Client: The target is an anti-sigma factor antagonist from Pseudonocardiaceae.

Target sequence: MTEHTTGRVTTTELDDGLLLVHVSGSLDAASHRPVAAELNALFERRPPSMVLDLREVDFMGSAGIALLINAKHRAGRLGTPFAVVADSRSVLRPLQISQVDGALPVHPTVDAAVAAVRLVST

Starting binder sequence: SIDFLKDLFNIIPRIGQYIFDNGYDDEDDLDFLEALIDLFLEYVKEYESSEEEEEEEEEEDDSDEEEELKEMKKEVQKIRKRLKKLKNN

Folding the sequences together gives this model.
Amino acid sequence: MTEHTTGRVTTTELDDGLLLVHVSGSLDAASHRPVAAELNALFERRPPSMVLDLREVDFMGSAGIALLINAKHRAGRLGTPFAVVADSRSVLRPLQISQVDGALPVHPTVDAAVAAVRLVST
Amino acid sequence: SIDFLKDLFNIIPRIGQYIFDNGYDDEDDLDFLEALIDLFLEYVKEYESSEEEEEEEEEEDDSDEEEELKEMKKEVQKIRKRLKKLKNN
């Protein structure tokens, strides 16, 4: 049966404390505030770095763009190295149209994003 | 914070310019920009609520921040009007 595809957040902590945050489902007006609240709580744990993995997001509307801008702003305030992983059209197209991909460190793979945030952290 | 609002604001004219210069093949692009404008204005209202949103109108106190918000709202409303004309044609 079709289920409501709300945004979901799960995390994986890597061996250096890097927090890999997996988001799945839809990032829309209904889901973006709960997802943002979860991300904010994860930032407050003060991880040494954070990677936001959007590969399982199957829809991202304008509310998703606002969520990513908020995450970037919070990472900057806290001094947390931050990167985003996206490889699907559902996420890349909104990023390209808005030209936010120049302001967000977006990478095509988790390995690339992890390497980038670890370089800043070492 | 005002920096978040500025970052969010900056993408609205960029998307608007893209649509106005290149057109659109699909109402989803117009809906995307319209939803972003609505969300921006909602965040502005939330921000202004923490600072006595009474005044309005033209009554300028002397806050540089308040002037920036006023100008961002004005520009967003201009884009909204152009967008409405596109959707009505």
């Amino acid at each position: 049966m079709t289920e409501h595809t709300t945004g979901r957040v799960t995390t994986t902590e890597l061996d250096d404390g890097l927090l890999l945050v997996h988001v799945s489902g839809s990032l829309d007006a209904a889901s973006h505030r709960p997802v943002a609240a979860e991300l904010n709580a994860l930032f407050e744990r003060r991880p040494p770095s954070m990677v936001l993995d959007l590969r399982e997001v199957d829809f991202m509307g304008s509310a998703g763009i606002a969520l990513l801008i908020n995450a970037k702003h919070r990472a900057g305030r806290l001094g947390t190295p931050f990167a985003v992983v996206a490889d699907s059209r559902s996420v890349l197209r909104p990023l390209q149209i808005s030209q936010v991909d120049g302001a967000l460190p977006v990478h095509p793979t988790v390995d690339a994003a992890v390497a980038a945030v670890r370089l800043v952290s070492t | 914070s005002i920096d978040f609002l500025k970052d969010l604001f900056n993408i609205i004219p960029r998307i608007g310019q893209y649509i106005f210069d290149n057109g659109y093949d699909d109402e989803d692009d117009l809906d995307f920009l319209e939803a972003l404008i609505d969300l921006f204005l909602e965040y502005v209202k939330e921000y202004e609520s923490s600072e006595e949103e009474e005044e309005e109108e033209e009554e300028e106190d002397d806050s540089d921040e308040e002037e920036e918000l006023k100008e961002m709202k004005k520009e967003v409303q201009k884009i909204r009007k152009r967008l409405k004309k596109l959707k009505n044609n």

Consultant: Every structure and outcome here is a computed prediction, with no lab measurement behind it.

Client: Compare the D7Y variant with the starting binder, our incumbent. Which is predicted to bind more tightly?

Consultant: The incumbent, by a wide margin. D7, on the binder's first helix, grazes target I69 and K72, and with tyrosine there the binder has no reliable placement. Losing a negative charge near K72, or adding a bulky ring, may be responsible.

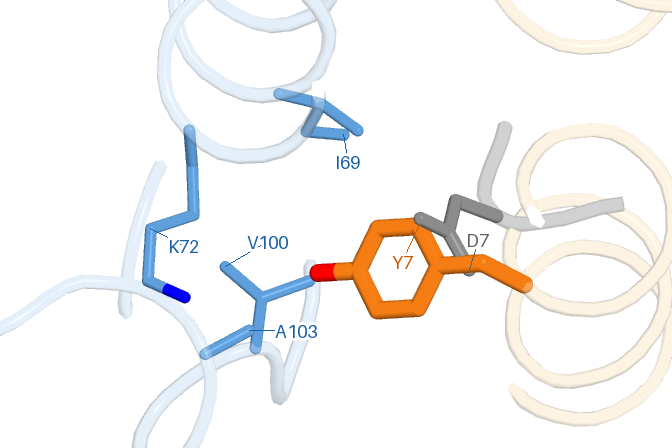
D7Y near target I69 and K72, with the old side chain gray, the new one orange and target residues blue. These views use one predicted model apiece and draw its polar contacts as dashes; the discussion ignores those that don't recur across predictions.

Client: I'm thinking about D3H+F32R+A35S. Worth it?

Consultant: Probably not; binding is predicted to fall, and the pose becomes uncertain. Binder D3 and A35 only brush the target, whereas F32, on the second helix, lies against target G61, S62, I65 and P94. Putting a charge into that largely nonpolar patch is the likeliest cost, though it isn't tested alone.

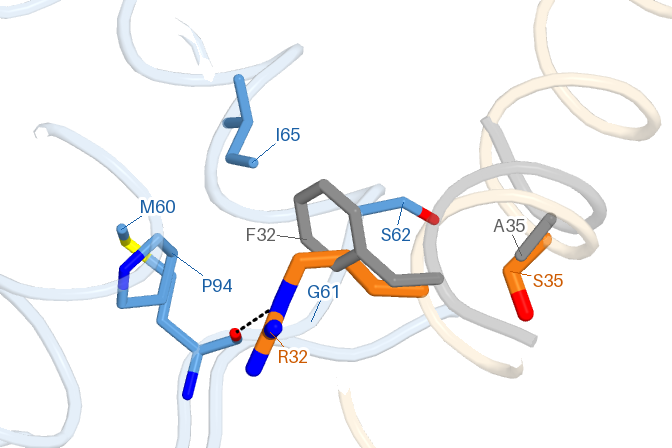
F32R and A35S beside target G61, S62, I65 and P94.

Client: Is L8V+L39A+E42L predicted to bind more strongly?

Consultant: No, it appears far weaker, with no dependable pose. In the incumbent, L8 rests on target A66, L39 rests on target A63, and E42 forms a salt bridge with target R33. Shorter side chains may fail to reach those small alanines, and leucine cannot replace the charge pair.

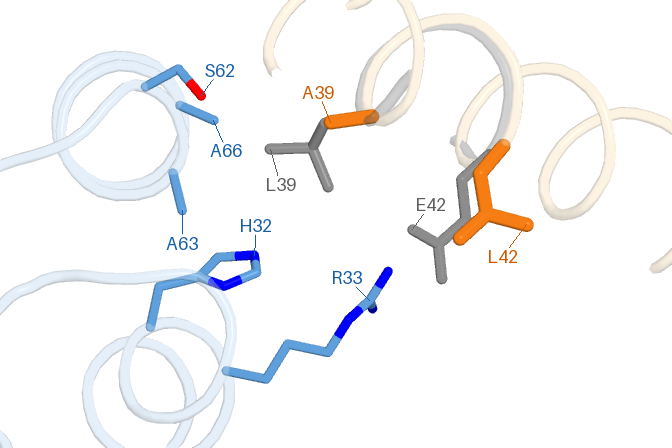
L39A and E42L, laid onto the incumbent's pose, near target R33 and A63.

Client: True or false: I11M+L36I+E46R would boost predicted affinity.

Consultant: False; predicted affinity drops sharply, and no clear pose emerges. Binder I11 sits against target S98 and V100, L36 meets target S62 through packing and a backbone hydrogen bond, and E46 pairs with target R33. Arginine at 46 could repel R33, but the two reshaped hydrophobic side chains may also contribute.

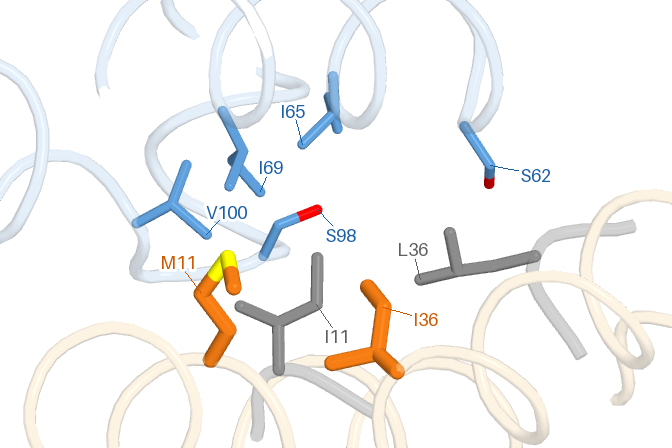
I11M and L36I with target S62, S98 and V100.

Client: What would you expect D3E+F32L+L36M to do to binding?

Consultant: Probably nothing, so the incumbent stays. Binder E3 still skims target H73. L32 keeps most of the phenylalanine's patch, trading target I65 for I97, while M36 picks up I65 and keeps touching S62. The backbone hydrogen bond to S62 now comes from binder A35. This suggests the patch accepts more than one arrangement of hydrophobic side chains.

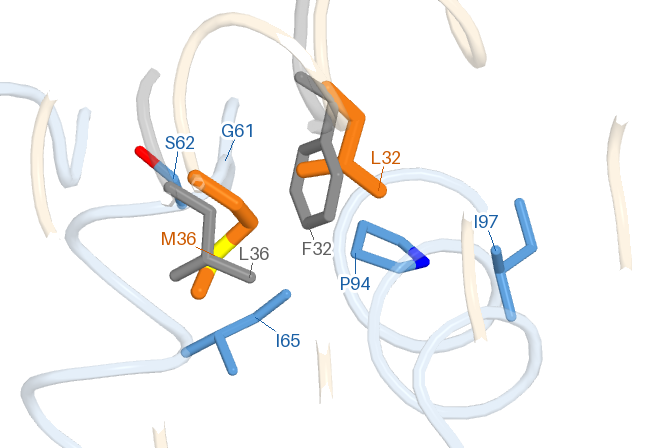
F32L and L36M against target S62, I65, P94 and I97.

Client: True or false: L8I+L39M+E42A would outperform the incumbent in predicted binding.

Consultant: False, it is predicted to underperform, and its placement is unclear. Binder positions 8 and 39 stay hydrophobic but change shape opposite target A66 and A63, while alanine at 42 cannot pair with target R33. Either the altered fit or the missing charge could explain it.

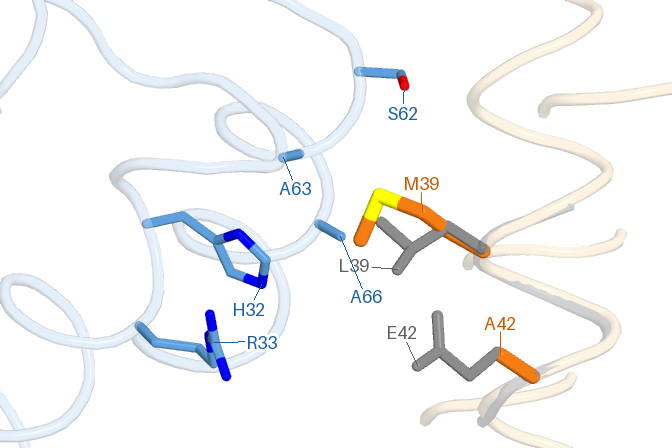
L39M and E42A near target R33 and A63.

Client: Between D3M and the incumbent, which should bind more tightly?

Consultant: Neither; the predictions look equivalent, and D3 stays. Methionine makes the same glancing contact with target H73 as aspartate, and a salt bridge appears elsewhere, between binder D25 and target R93. Position 3 seems too peripheral for its chemistry to matter much.

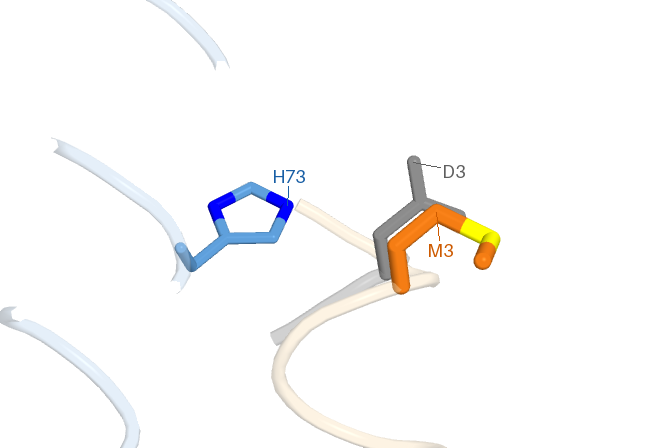
D3M beside target H73.

Client: Would F4W+L8D+F32L be worth making?

Consultant: Probably not; a steep fall in binding is predicted, with no settled pose. Binder F4 normally lies against target I69 and N70, and L8 against target A66. F32L was tolerated in another combination, so suspicion falls on the first helix, particularly on aspartate at 8, whose charge would be costly to bury against alanine.

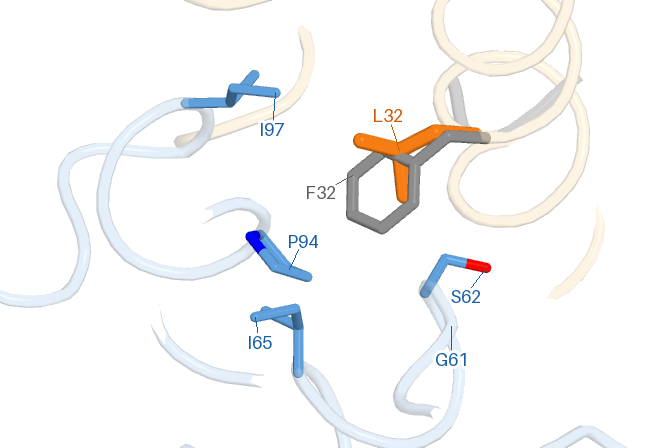
F32L, laid onto the incumbent's pose, with target G61, S62, I65, P94 and I97.

Client: Is F4R+D7S+L39M predicted to bind more strongly?

Consultant: No, it appears much weaker and cannot be placed reliably. The binder loses its ring against target I69 and N70 and its acid near target K72, and changes shape opposite target A63. Making this end of the first helix more positive may be unfavorable near K72, though the substitutions can't be separated.

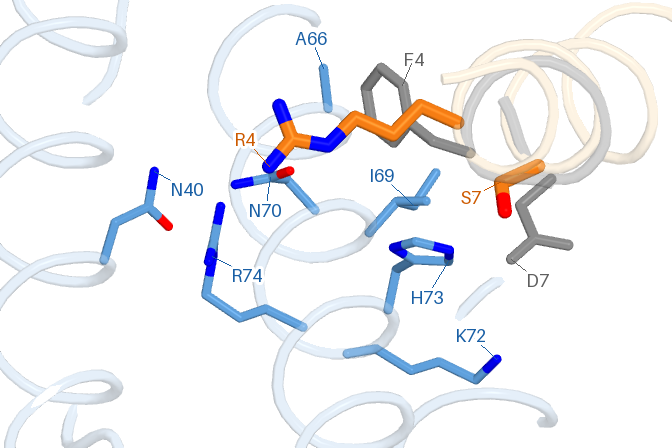
D7S and F4R, laid onto the incumbent's pose, near target I69, N70 and K72.

Client: True or false: R14A+L39Q would raise predicted affinity.

Consultant: False; predicted affinity goes far down, and the pose is unresolved. Binder R14 lies along target Q99, which alanine is probably too short to reach. Glutamine at 39 puts a polar amide where leucine covered target A63. Either could be costly.

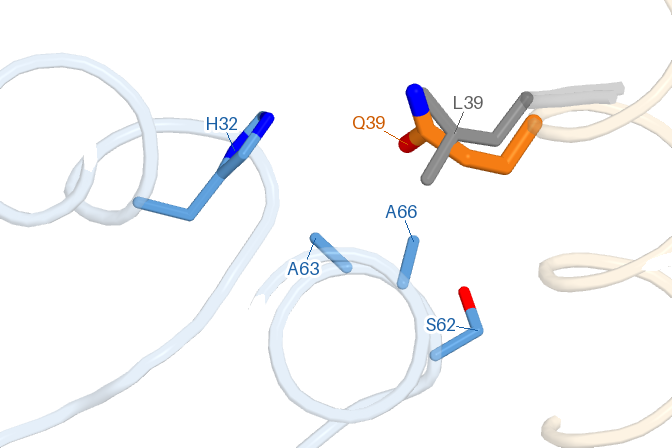
L39Q near target H32, S62, A63 and A66.

Client: What do you expect R14E+E46Q to do to binding?

Consultant: Probably weaken it greatly; no trustworthy pose is predicted. The binder's charge is reversed beside target Q99, and its E46 salt bridge to target R33 gives way to a neutral amide. Both positions have now been changed in other weaker variants, which hints at their value without isolating either.

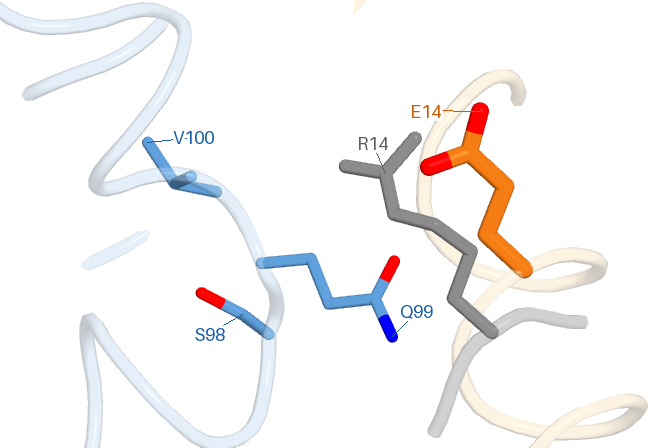
R14E beside target S98, Q99 and V100.

Client: True or false: D7F+E42Y+Y43Q would beat the incumbent in predicted binding.

Consultant: False, it is predicted to fall far short, without a defined pose. Rings replace the acids near target K72 and R33. Binder Y43, which hydrogen-bonds to target H32 and leans on R33, loses its own ring. The result echoes D7Y, although the changes around R33 may add to it.

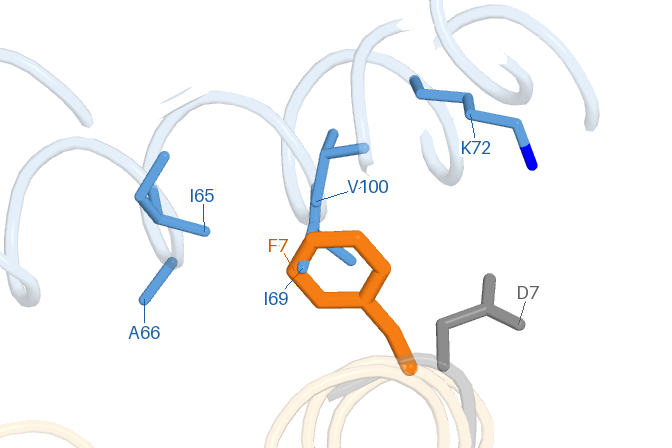
D7F, laid onto the incumbent's pose, near target I69 and K72.

Client: Compare D29K with the incumbent. Which is predicted to bind more tightly?

Consultant: The D29K variant, which becomes the incumbent. D29, early in the second helix, formed a salt bridge with target R93. Lysine puts a like charge near R93 but also lies against target I97. Meanwhile binder D26 takes up the salt bridge, and F32 gains contact with target S98. Plausibly, position 29 is more useful for nonpolar contact, here through lysine's carbon chain, when a neighboring acid can serve R93.

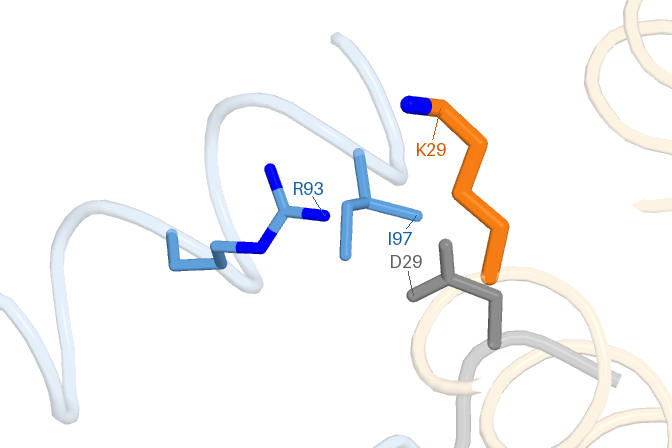
D29K with target R93 and I97.

Client: I'm considering K29V+L36F next. Worth it?

Consultant: Probably, yes. A gain in binding is predicted, and both substitutions are kept. Valine retains the contact with target I97 without a positive charge near R93. F36 preserves the backbone hydrogen bond to target S62 and extends to I65, which binder F32 releases along with S98. Binder L8 and I11 also reach target I69. Less repulsion and fuller hydrophobic coverage could both contribute.

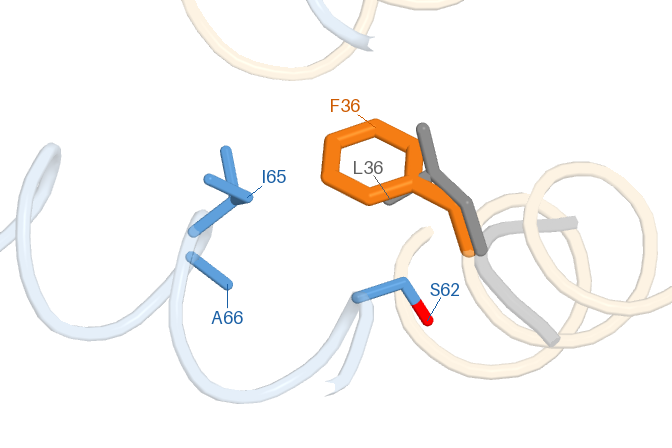
L36F against target S62, I65 and A66.

Client: Is Y18D+L39F predicted to bind more strongly?

Consultant: No, it appears comparable, so neither substitution is kept. Binder position 18, on the first helix, trades packing against target Q96 and I97 for a hydrogen bond to Q99. F39 keeps target A63, leaves H32 and adds S62 and A66. Binder D28 gains a salt bridge to target R93, while R14 loses its backbone hydrogen bond with target Q99. The gains and losses may cancel.

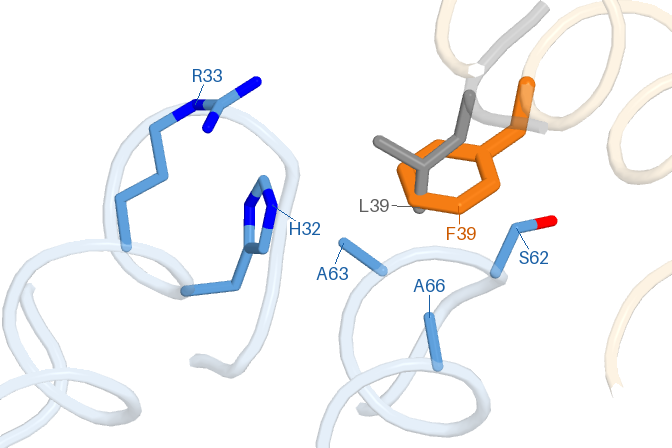
L39F with target H32, S62, A63 and A66.

Client: True or false: R14L+Y18H+A35R would boost predicted affinity.

Consultant: False; predicted affinity goes down. Binder L14 loses the hydrogen bond with target Q99 and hardly reaches it. H18 has no consistent contact where tyrosine met target Q96 and I97, and binder I15 also comes away from I97. R35, like alanine, just grazes target S62. The first helix seems to loosen its hold on this region.

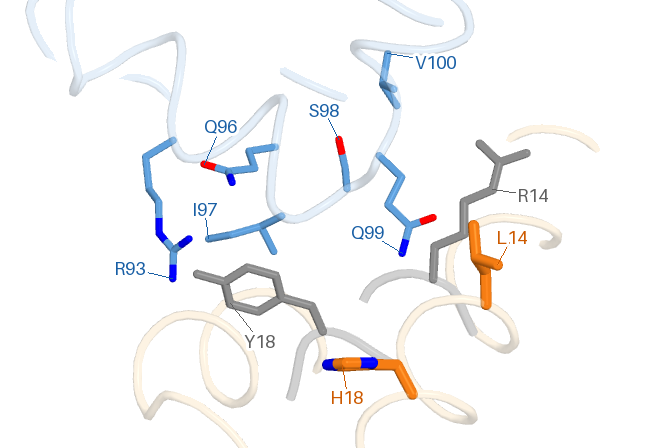
R14L and Y18H near target Q96, I97 and Q99.

Client: What effect on binding would you expect from F32Q+Y43R?

Consultant: A large predicted weakening, with no credible pose. Glutamine puts a polar group where binder F32 covers target G61, S62, P94 and I97. Arginine replaces the tyrosine bonded to target H32 and brings positive charge toward R33. Both look unfavorable, and the result fits a preference for hydrophobic side chains at 32.

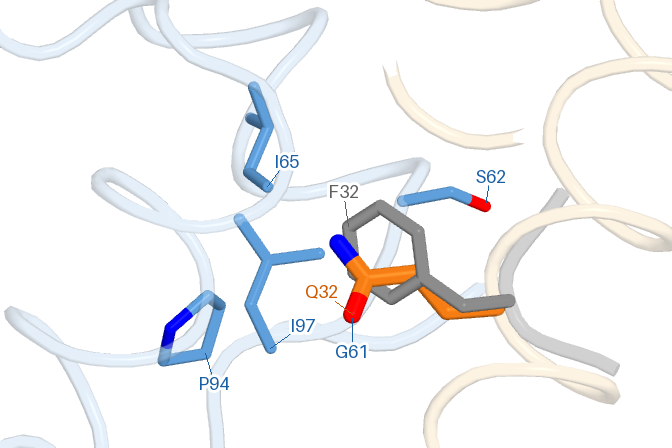
F32Q facing target G61, S62, P94 and I97.

Client: True or false: A35D+Y47Q+E51L would outperform the incumbent in predicted binding.

Consultant: True, it is predicted to outperform it, and all three substitutions carry forward. The contacts don't explain why. Binder position 35 only brushes target S62 before and after, and positions 47 and 51, further along the second helix, make no lasting target contact in either design.

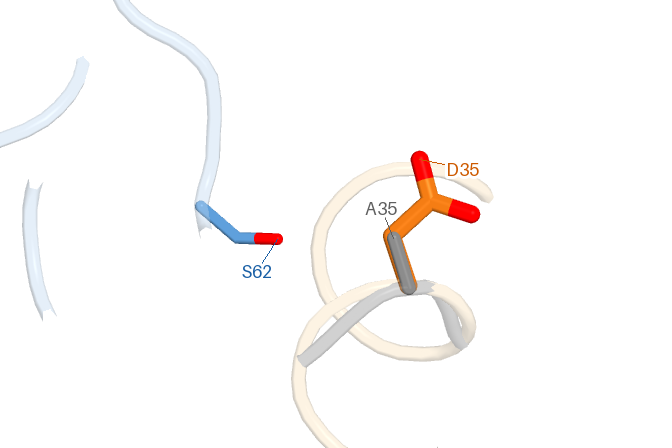
A35D beside target S62.

Client: Compare F4W+D7E+Y18D with the incumbent. Which should bind more tightly?

Consultant: The variant is predicted to, and it takes over. Binder W4 keeps target N70 and H73 but gives up I69. Where D7 made only light contact, E7 lies against I69, forms a salt bridge with target K72 and hydrogen-bonds to H73, suggesting that the longer acid reaches better. Binder D18 swaps target Q96 and I97 for a hydrogen bond to Q99. Binder R14 bonds to the backbone of target S98, and D28 pairs with target R93. No substitution earns the credit alone; F4W and Y18D each appeared earlier in variants that did not improve.

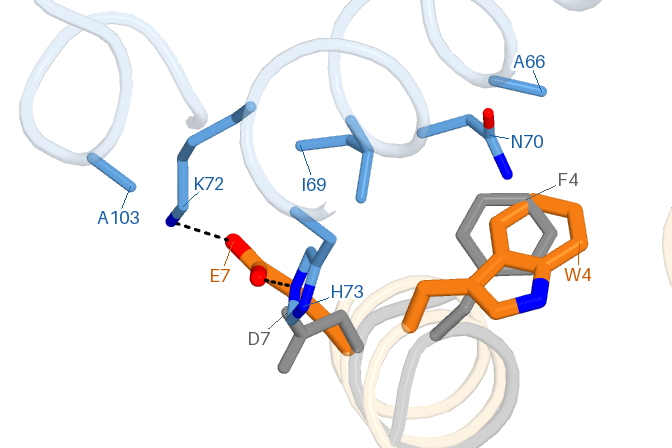
F4W and D7E with target I69, N70, K72 and H73.

Client: Which design is best overall?

Consultant: That one, which carries F4W+D7E+Y18D+D29V+A35D+L36F+Y47Q+E51L relative to the start. It is predicted to bind far better than the starting binder, and its modelled interface is confident.

Final binder sequence: SIDWLKELFNIIPRIGQDIFDNGYDDEDVLDFLEDFIDLFLEYVKEQESSLEEEEEEEEEDDSDEEEELKEMKKEVQKIRKRLKKLKNN

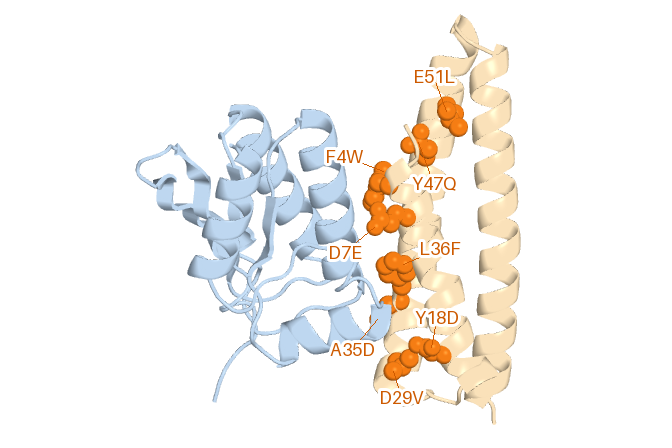
The whole final complex, with the target pale blue, the binder pale orange and side chains that differ from the start as orange spheres.

Client: So what does this target want from a binder?

Consultant: The predictions favor two helices presenting a hydrophobic center with polar partners around it. On the binder's first helix, L8 covers target A66 and I69, while I11 and I15 meet target I97, S98 and V100. On the second, V29 touches target I97, F32 and F36 cover the patch around target S62, I65 and P94, and L39 rests on target A63. Some hydrophobic swaps are tolerated at 32, 36 and 39.

Around that center, the predictions favor an aromatic at binder position 4 against target N70 and H73, glutamate at 7 for target K72 and H73, and arginine at 14 for the target backbone at S98 and Q99. Binder D18 also bonds to Q99, though its own benefit is unproven. Acids at 26 and 28 serve target R93, tyrosine at 43 serves target H32, and glutamate at 46 serves target R33.

The predictions disfavor removing the acid at binder position 7, placing polar or charged side chains at 8, 32 or 39, replacing R14, and taking acids away from target R33 or putting arginine beside it. Most of those warnings come from combined substitutions, so they are less certain than the single-substitution results for D7Y and D29K.